The target is a peptidyl-prolyl cis-trans isomerase.

Target sequence: MFRKLMIVAAVLSLAACSRGAPVQPGPDSKDAQGPVAGDQSKASAAFMAKNAKEPGVVTLPDGLQYKIVSSGPATGNKPHINDEVKVNYEGKLVDGTVFDSSYERGQPAAMPLKGLVKAWQEALQKMRPGDVWMLYVPPELGYGAEGQGPIPPGSALIFKIELIDFLPGPGSVEQG

Starting minibinder sequence: SDEEIYEKLKKKVKKVFKKAKSKEEIYELAQNLFYELSKNGKRDYRLYSLLWDVLKEVRKEILQ

Predicted complex (target, then binder):
Amino acid sequence: MFRKLMIVAAVLSLAACSRGAPVQPGPDSKDAQGPVAGDQSKASAAFMAKNAKEPGVVTLPDGLQYKIVSSGPATGNKPHINDEVKVNYEGKLVDGTVFDSSYERGQPAAMPLKGLVKAWQEALQKMRPGDVWMLYVPPELGYGAEGQGPIPPGSALIFKIELIDFLPGPGSVEQG
Amino acid sequence: SDEEIYEKLKKKVKKVFKKAKSKEEIYELAQNLFYELSKNGKRDYRLYSLLWDVLKEVRKEILQ
């Protein structure tokens, strides 16, 4: 424990010298636009019901919907819940408002999968590096009844996600 | 300056990971580094990307 803590502190000491303007993947902070619209639950349910009928859309038992945009190599491993993932993504509200985009930042996001919204945790464990999916996320698998930042309460979310790579985390089974 | 940060990170990570006694310990150390970067409630995507590249390279050198 103490050895691991000292190691992390030493690395973070070096990292503190390179301060940037960090942004969490997905919606993370309030913006200058201020409060967003009220509860979107009815609009979200209508969107999800209509979208479930669109060609190529798959609905999972928990209500997550996805559509494969393109596939990387059919061989290769999938991430596990304790892995770190590297992704490009764009997140939109059902009205088309973009609330976050790695493409606009010019930098992929790299983060522990376990810290992401449930929809991402579920979808990325079904993807392989090189895959590009659309995700259609009901509120309960996203930011729920509270919303977050520019995301109103009860919002369904639309994500385009490209899984670039992943690194094994603790408890991962080596594939070999 | 990214190259300077990368090389300093790589040097420190290599020294630490060479002392690890298992693959699992290396994975735990890597995860702890990622979590510590987010401790201030902010995420530095540039620093995460550099750490990612370092970890991928060092793991390849040590675990191969």

All structures and outcomes here are computed predictions, untested by experiment.

What does Glu28Met/Phe34Tyr/Arg43Phe/Arg59Ile do to the starting binder's interaction with the target?

Prediction: It loosens the modelled interaction greatly, so the starting sequence remains the working design. Originally, binder Glu28, Phe34 and Arg59 rest against target Pro170, Glu84 with Pro112, and Pro168, respectively, while Arg43 only grazes the surface. The variant cannot be placed reliably, and no single substitution can be blamed.

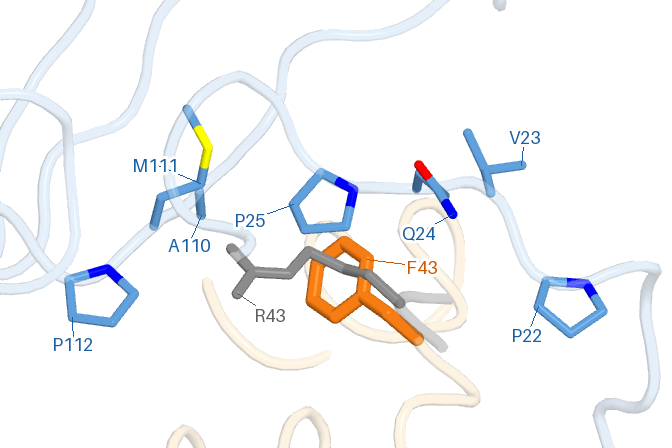
Arg43Phe near target Gln24, Pro25 and Met111, with the old side chain gray, the new one orange and target residues blue. Dashes in these pictures mark polar contacts in a single prediction; a bond that most other predictions lack is treated as absent in the text.

How does Tyr45Lys fare compared with the working design?

Prediction: It fares far worse. Binder Tyr45, in helix 3, lies against target Arg105 and Ala109. The variant's binding mode is uncertain, but lysine would bring a positive charge beside that arginine, making repulsion a plausible cause.

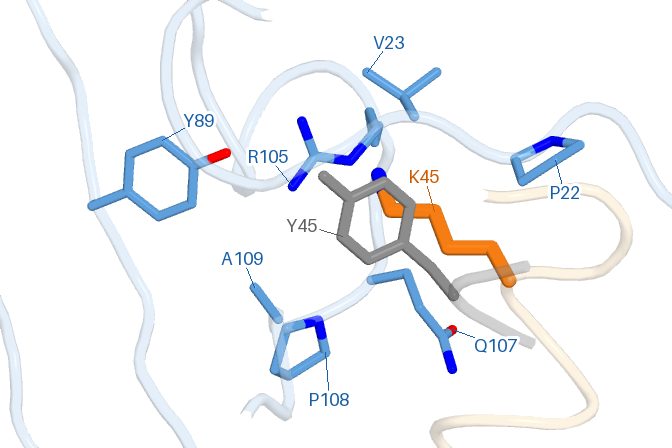
Tyr45Lys laid onto the earlier pose, beside target Arg105 and Ala109.

Is Gln31Ile/Lys42Arg favourable or unfavourable for binding?

Prediction: It is expected to be unfavourable. Binder Gln31 hydrogen-bonds to the backbone of target Asn82 and touches Pro170, whereas binder Lys42 has no lasting partner. An isoleucine side chain cannot hydrogen-bond, which may matter, although the variant yields no dependable structure.

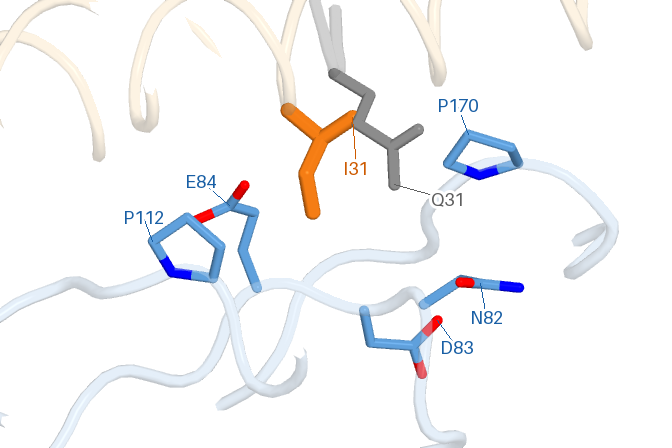
Gln31Ile near target Asn82, Glu84 and Pro170.

What does Ser49Asn do to the interaction?

Prediction: Nothing notable; the modelled interaction holds, and the substitution is not kept. Like serine, asparagine at this helix 3 position hydrogen-bonds to target Gln107. It also reaches the backbone of target Pro108, but the extra hydrogen bond brings no evident gain.

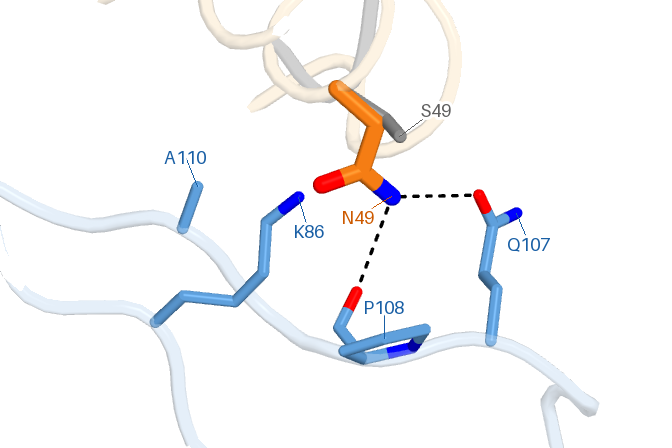
Ser49Asn beside target Gln107 and Pro108.

How does Glu36Leu compare with the working design?

Prediction: It fares worse. Binder Glu36, in helix 2, has no persistent target contact, and the leucine variant settles into no clear binding mode. The substitution trades a charge for a hydrophobic group, but the contacts do not explain the loss.

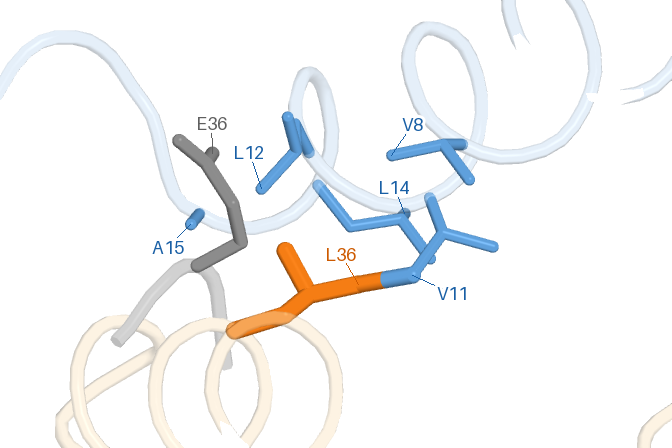
Glu36Leu with target Val8, Val11 and Leu12.

Does Phe34Tyr/Tyr35Val favour or disfavour binding?

Prediction: It disfavours computed binding. Both original helix 2 rings lean on target Pro112, and binder Phe34 also meets target Glu84. Aromatic rings stack well on proline, so losing one to valine could hurt, as could the added hydroxyl. The variant's placement is too uncertain to say more.

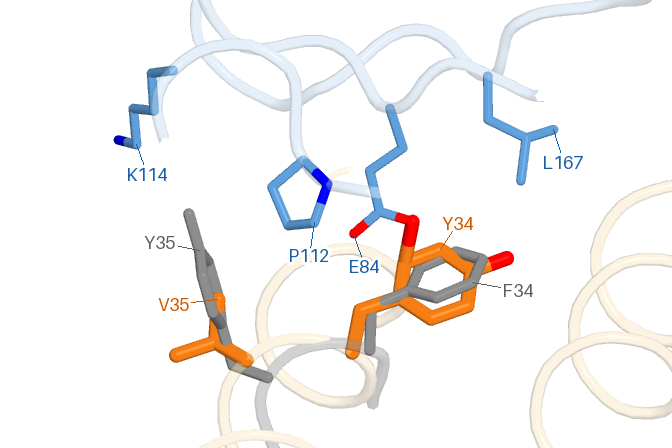
Phe34Tyr/Tyr35Val around target Glu84 and Pro112.

What effect does Trp52Phe have on the interaction?

Prediction: It tightens the modelled interaction greatly and is carried forward. In helix 3, phenylalanine keeps tryptophan's contacts with target Glu84, Val85, Lys86, Ala110, Asp165, Phe166 and Leu167. Binder Phe34 now also reaches target Met111, and binder Ser49 hydrogen-bonds to target Lys86. The smaller ring probably lets the helix sit more comfortably on these strands.

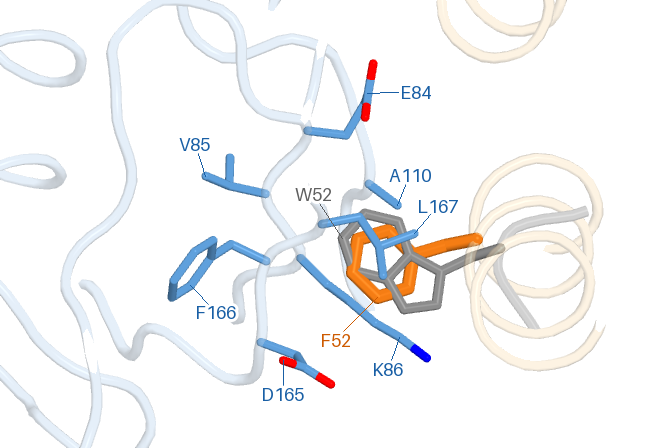
Trp52Phe among target Val85, Lys86, Ala110 and Leu167.

How does Tyr45Glu/Tyr48Lys fare against the working design?

Prediction: It fares better, and both substitutions are kept. Binder Glu45 forms a salt bridge with target Arg105, where tyrosine only made packing contact, while binder Lys48 mostly gives up target Val23 and Ala110. The binder shifts, and its Lys42 gains salt bridges to target Asp28 and Asp100 and a hydrogen bond to the Gly26 backbone. Charge pairing seems to outweigh the losses, which include the contacts just gained by binder Phe34 and Ser49, though neither substitution is tested alone.

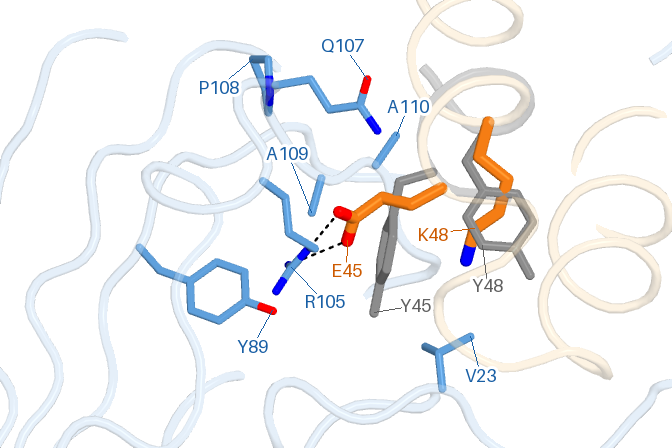
Tyr45Glu/Tyr48Lys near target Val23, Arg105, Ala109 and Ala110.

Is Phe17Met/Leu37Ile helpful or harmful to binding?

Prediction: It is expected to be harmful. Binder Phe17, in helix 1, touches target Leu12, and methionine loses that contact. Binder position 37 only brushes the target with either side chain. The binder moves and its Lys42 loses the newly formed bonds, which may account for the decline.

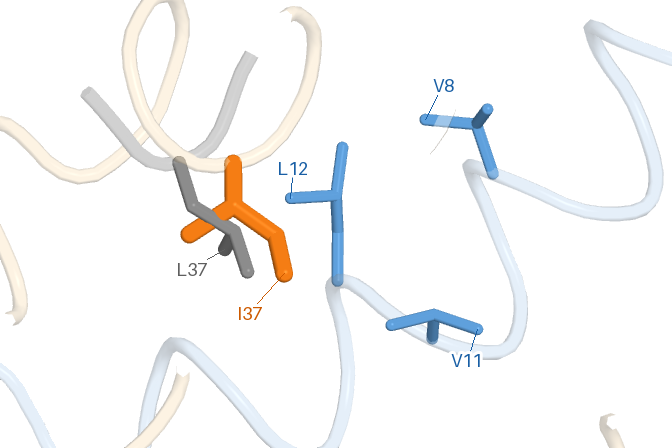
Leu37Ile near target Val8, Val11 and Leu12.

What does Gln31Met/Asn32Gln/Lys39Glu/Lys42Arg do to the interaction?

Prediction: It loosens the modelled interaction greatly. In a shifted pose, binder Met31 packs more widely and swaps the hydrogen bond to target Asn82 for one from its own backbone to target Glu84. Binder residues 32 and 39 disengage. Binder Arg42 merely touches target Arg105, and losing lysine's bonds to target Gly26, Asp28 and Asp100 probably contributes.

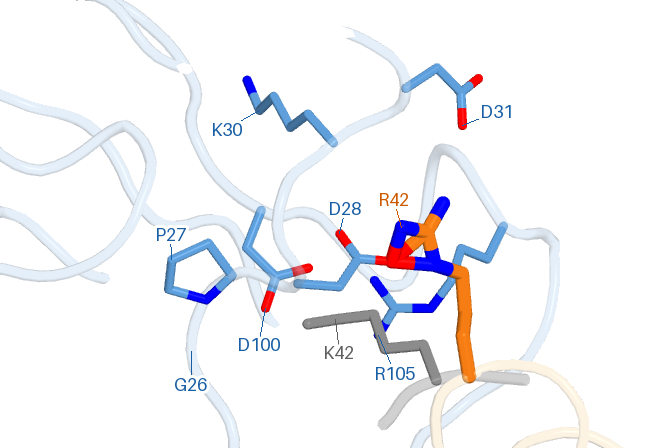
Lys42Arg with target Gly26, Asp28, Asp100 and Arg105.

How does Lys12Arg/Gln31Leu/Asn32Met/Leu37Phe compare with the working design?

Prediction: It fares worse. Binder Arg12, Met32 and Phe37 find new contacts along the target's largely hydrophobic N-terminal stretch. However, binder Leu31 lacks the hydrogen bond to target Asn82, and binder Glu45 and Phe52 lose target Ala109 and Glu84, respectively. Extra peripheral packing apparently fails to repay these losses.

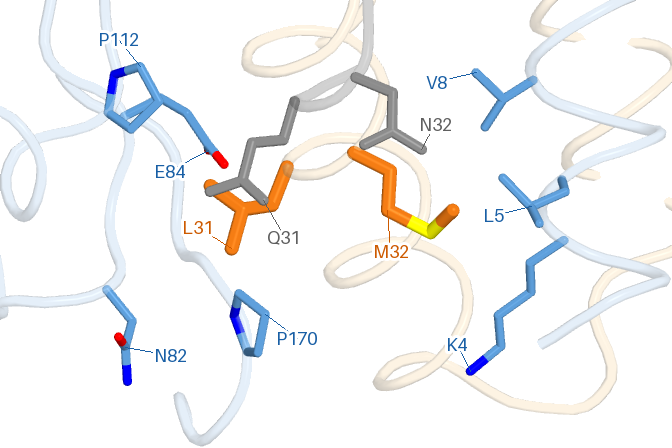
Gln31Leu/Asn32Met with target Lys4, Leu5, Asn82 and Pro170.

Is Tyr27Leu/Gln31Ala favourable or unfavourable for binding?

Prediction: It is computed to be unfavourable. Both smaller side chains still touch target Pro170, but Leu27 no longer reaches target Pro168, and Ala31 drops the hydrogen bond to target Asn82. Binder Tyr35 also leaves target Pro112, suggesting that helix 2 is less well supported.

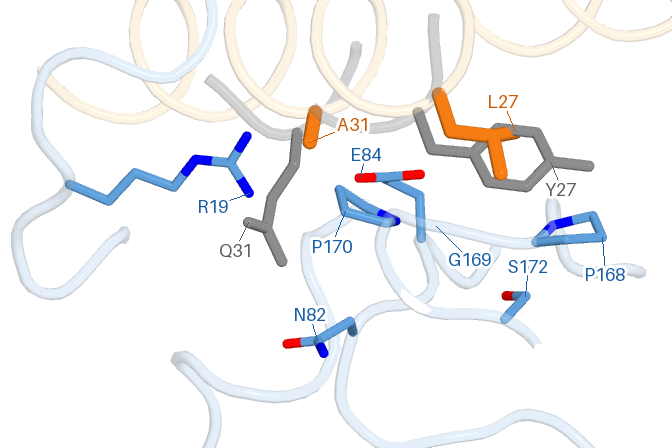
Tyr27Leu/Gln31Ala beside target Asn82, Pro168 and Pro170.

What happens to the interaction with Phe34Leu/Lys39Pro?

Prediction: The modelled interaction becomes much looser. Binder Leu34 keeps target Glu84 but loses Pro112. Position 39 makes little contact either way, yet proline there may distort helix 2. The binder shifts, and its Tyr27, Tyr35 and Phe52 lose target Pro168, Pro112 and Val85, respectively. Either substitution could be responsible.

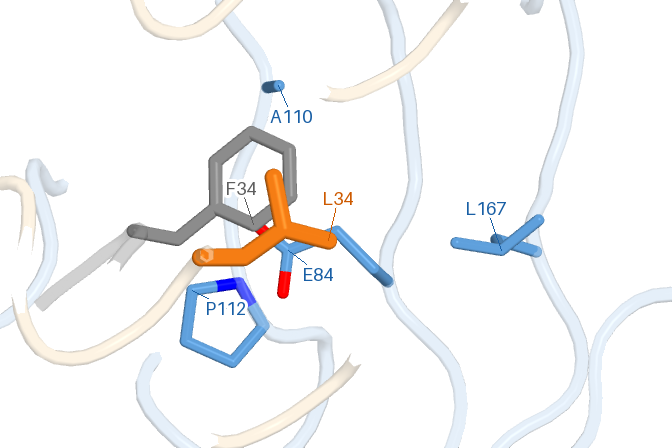
Phe34Leu near target Glu84 and Pro112.

How does Val16Ile/Glu24Trp/Leu33Asn/Leu47Tyr fare relative to the working design?

Prediction: It fares far worse. Binder Trp24 stays on target Pro170 but lacks glutamate's hydrogen bond to the Gly171 backbone. Polar Asn33 abandons target Val8, Val11 and Leu12, and binder positions 16 and 47 also lose contact. The pose changes and the bonds of binder Lys42 break, so several losses probably combine.

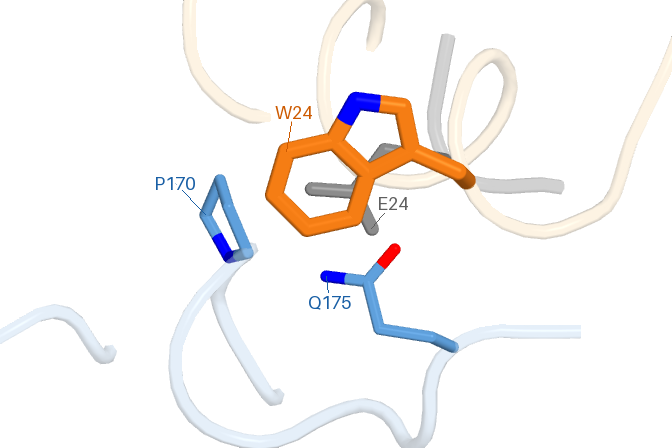
Glu24Trp near target Pro170 and Gln175, with the old binder laid onto the new pose.

Does Glu7Gln/Gln31Thr/Ser49Asn/Arg59Tyr favour or disfavour binding?

Prediction: It favours computed binding, and all four substitutions enter the working design. Binder Thr31 hydrogen-bonds to target Glu84 in place of Asn82. Binder Asn49 rests on target Lys86 and Pro108, bonding to the latter's backbone, where serine had only slight contact. Binder Tyr59 trades a hydrogen bond to the target Pro168 backbone for packing against Leu167 and Pro168, while binder Gln7 stays unengaged. The gain cannot be assigned to one substitution, and Ser49Asn alone looked neutral in an earlier background.

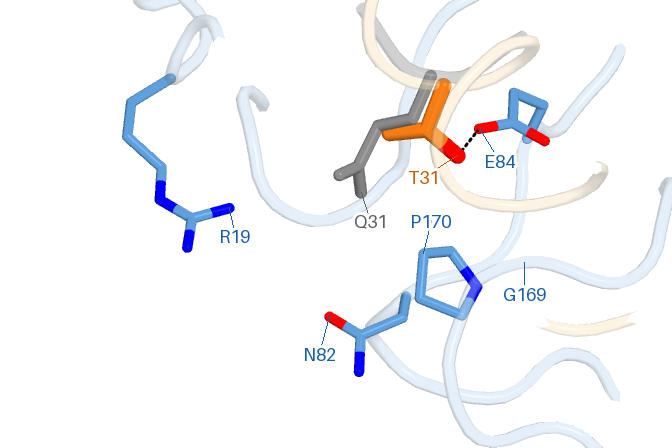
Gln31Thr with target Asn82, Glu84 and Pro170.

What does Lys8Ala/Glu24Asp do to the interaction?

Prediction: Little changes; the modelled interaction holds, and the working design stays as it is. Binder Asp24, though shorter than glutamate, preserves the contact with target Pro170 and the hydrogen bond to Gly171. Binder Ala8 picks up target Leu5 without an evident net benefit.

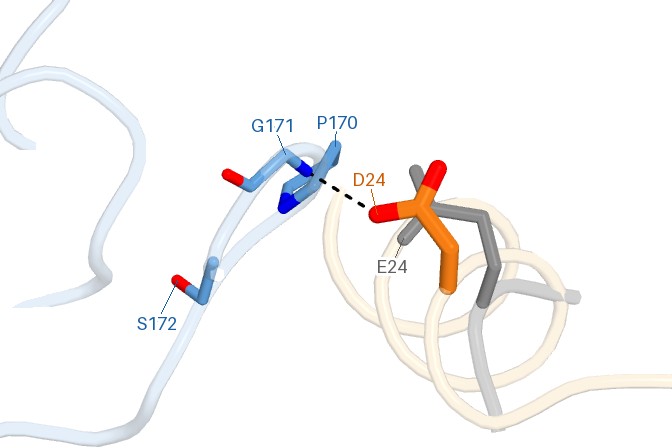
Glu24Asp beside target Pro170, Gly171 and Ser172.

How does Phe52Leu compare with the working design?

Prediction: It fares far worse. Binder Phe52 covers the target strands around Val85, Ala110 and Phe166, and with leucine no convincing complex emerges. Since tryptophan also trails phenylalanine, the site seems to prefer a flat ring of moderate size.

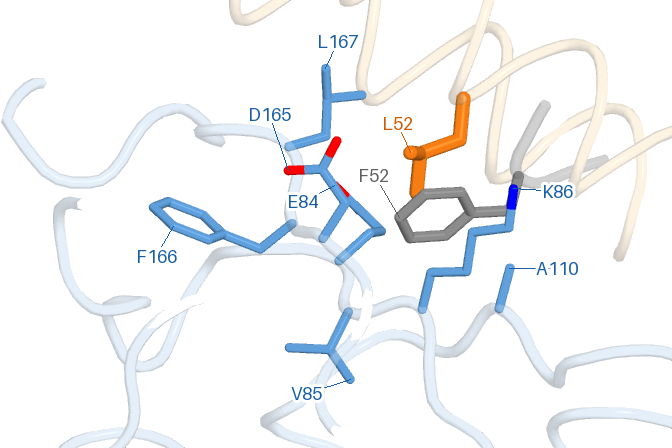
Phe52Leu among target Val85, Ala110, Phe166 and Leu167.

Is Lys19Asn favourable or unfavourable for binding?

Prediction: Neither; it is expected to be neutral and is not kept. This helix 1 position makes no sustained target contact with either side chain, which probably explains the tolerance.

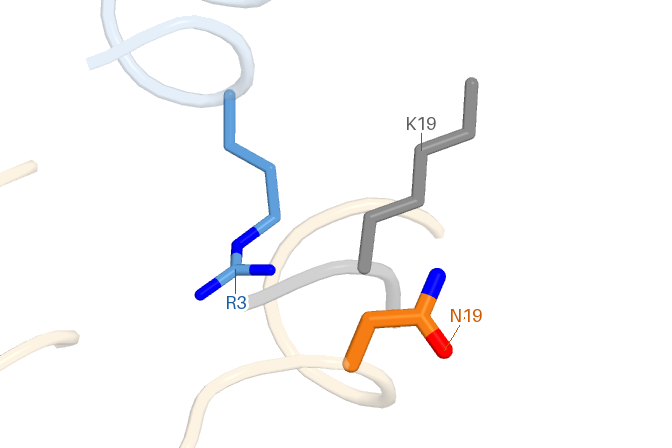
Lys19Asn with target Arg3.

The best design overall carries Glu7Gln/Gln31Thr/Tyr45Glu/Tyr48Lys/Ser49Asn/Trp52Phe/Arg59Tyr. It is predicted to bind far better than the starting design, and its interface is modelled with confidence.

Final sequence: SDEEIYQKLKKKVKKVFKKAKSKEEIYELATNLFYELSKNGKRDERLKNLLFDVLKEVYKEILQ

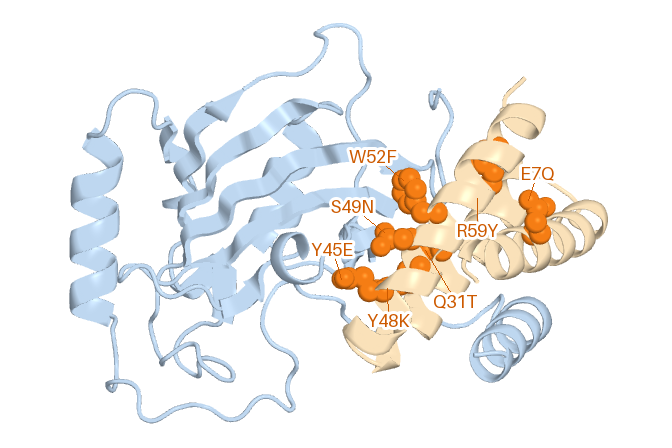
The final complex, with the target pale blue, the binder pale orange and side chains that differ from the start as orange spheres.

The predictions favour a binder anchored by phenylalanine at position 52, on the target strands around Val85, Ala110 and Phe166. They also favour complementary charges along helix 3: binder Lys42 with target Asp28 and Asp100, and binder Glu45, Asp53 and Lys56 with target Arg105, Lys86 and Asp165, respectively.

Aromatic rings appear to suit the target's prolines, with binder Tyr27 and Tyr59 on Pro168 and binder Phe34 and Tyr35 on Pro112. The favoured binder also has hydrogen-bonding side chains at 31 and 49, either acidic residue at 24, and a hydrophobic Leu33 facing the target's N-terminal helix. Most of these preferences come from combined substitutions and are less certain than the one at 52.

The predictions argue against leucine or tryptophan at binder position 52, lysine at 45 and, for unclear reasons, leucine at 36. More tentatively, they disfavour nonpolar side chains at 31, removing the rings of helix 2 or placing proline in it, and gaining peripheral hydrophobic contacts at the expense of the central interface.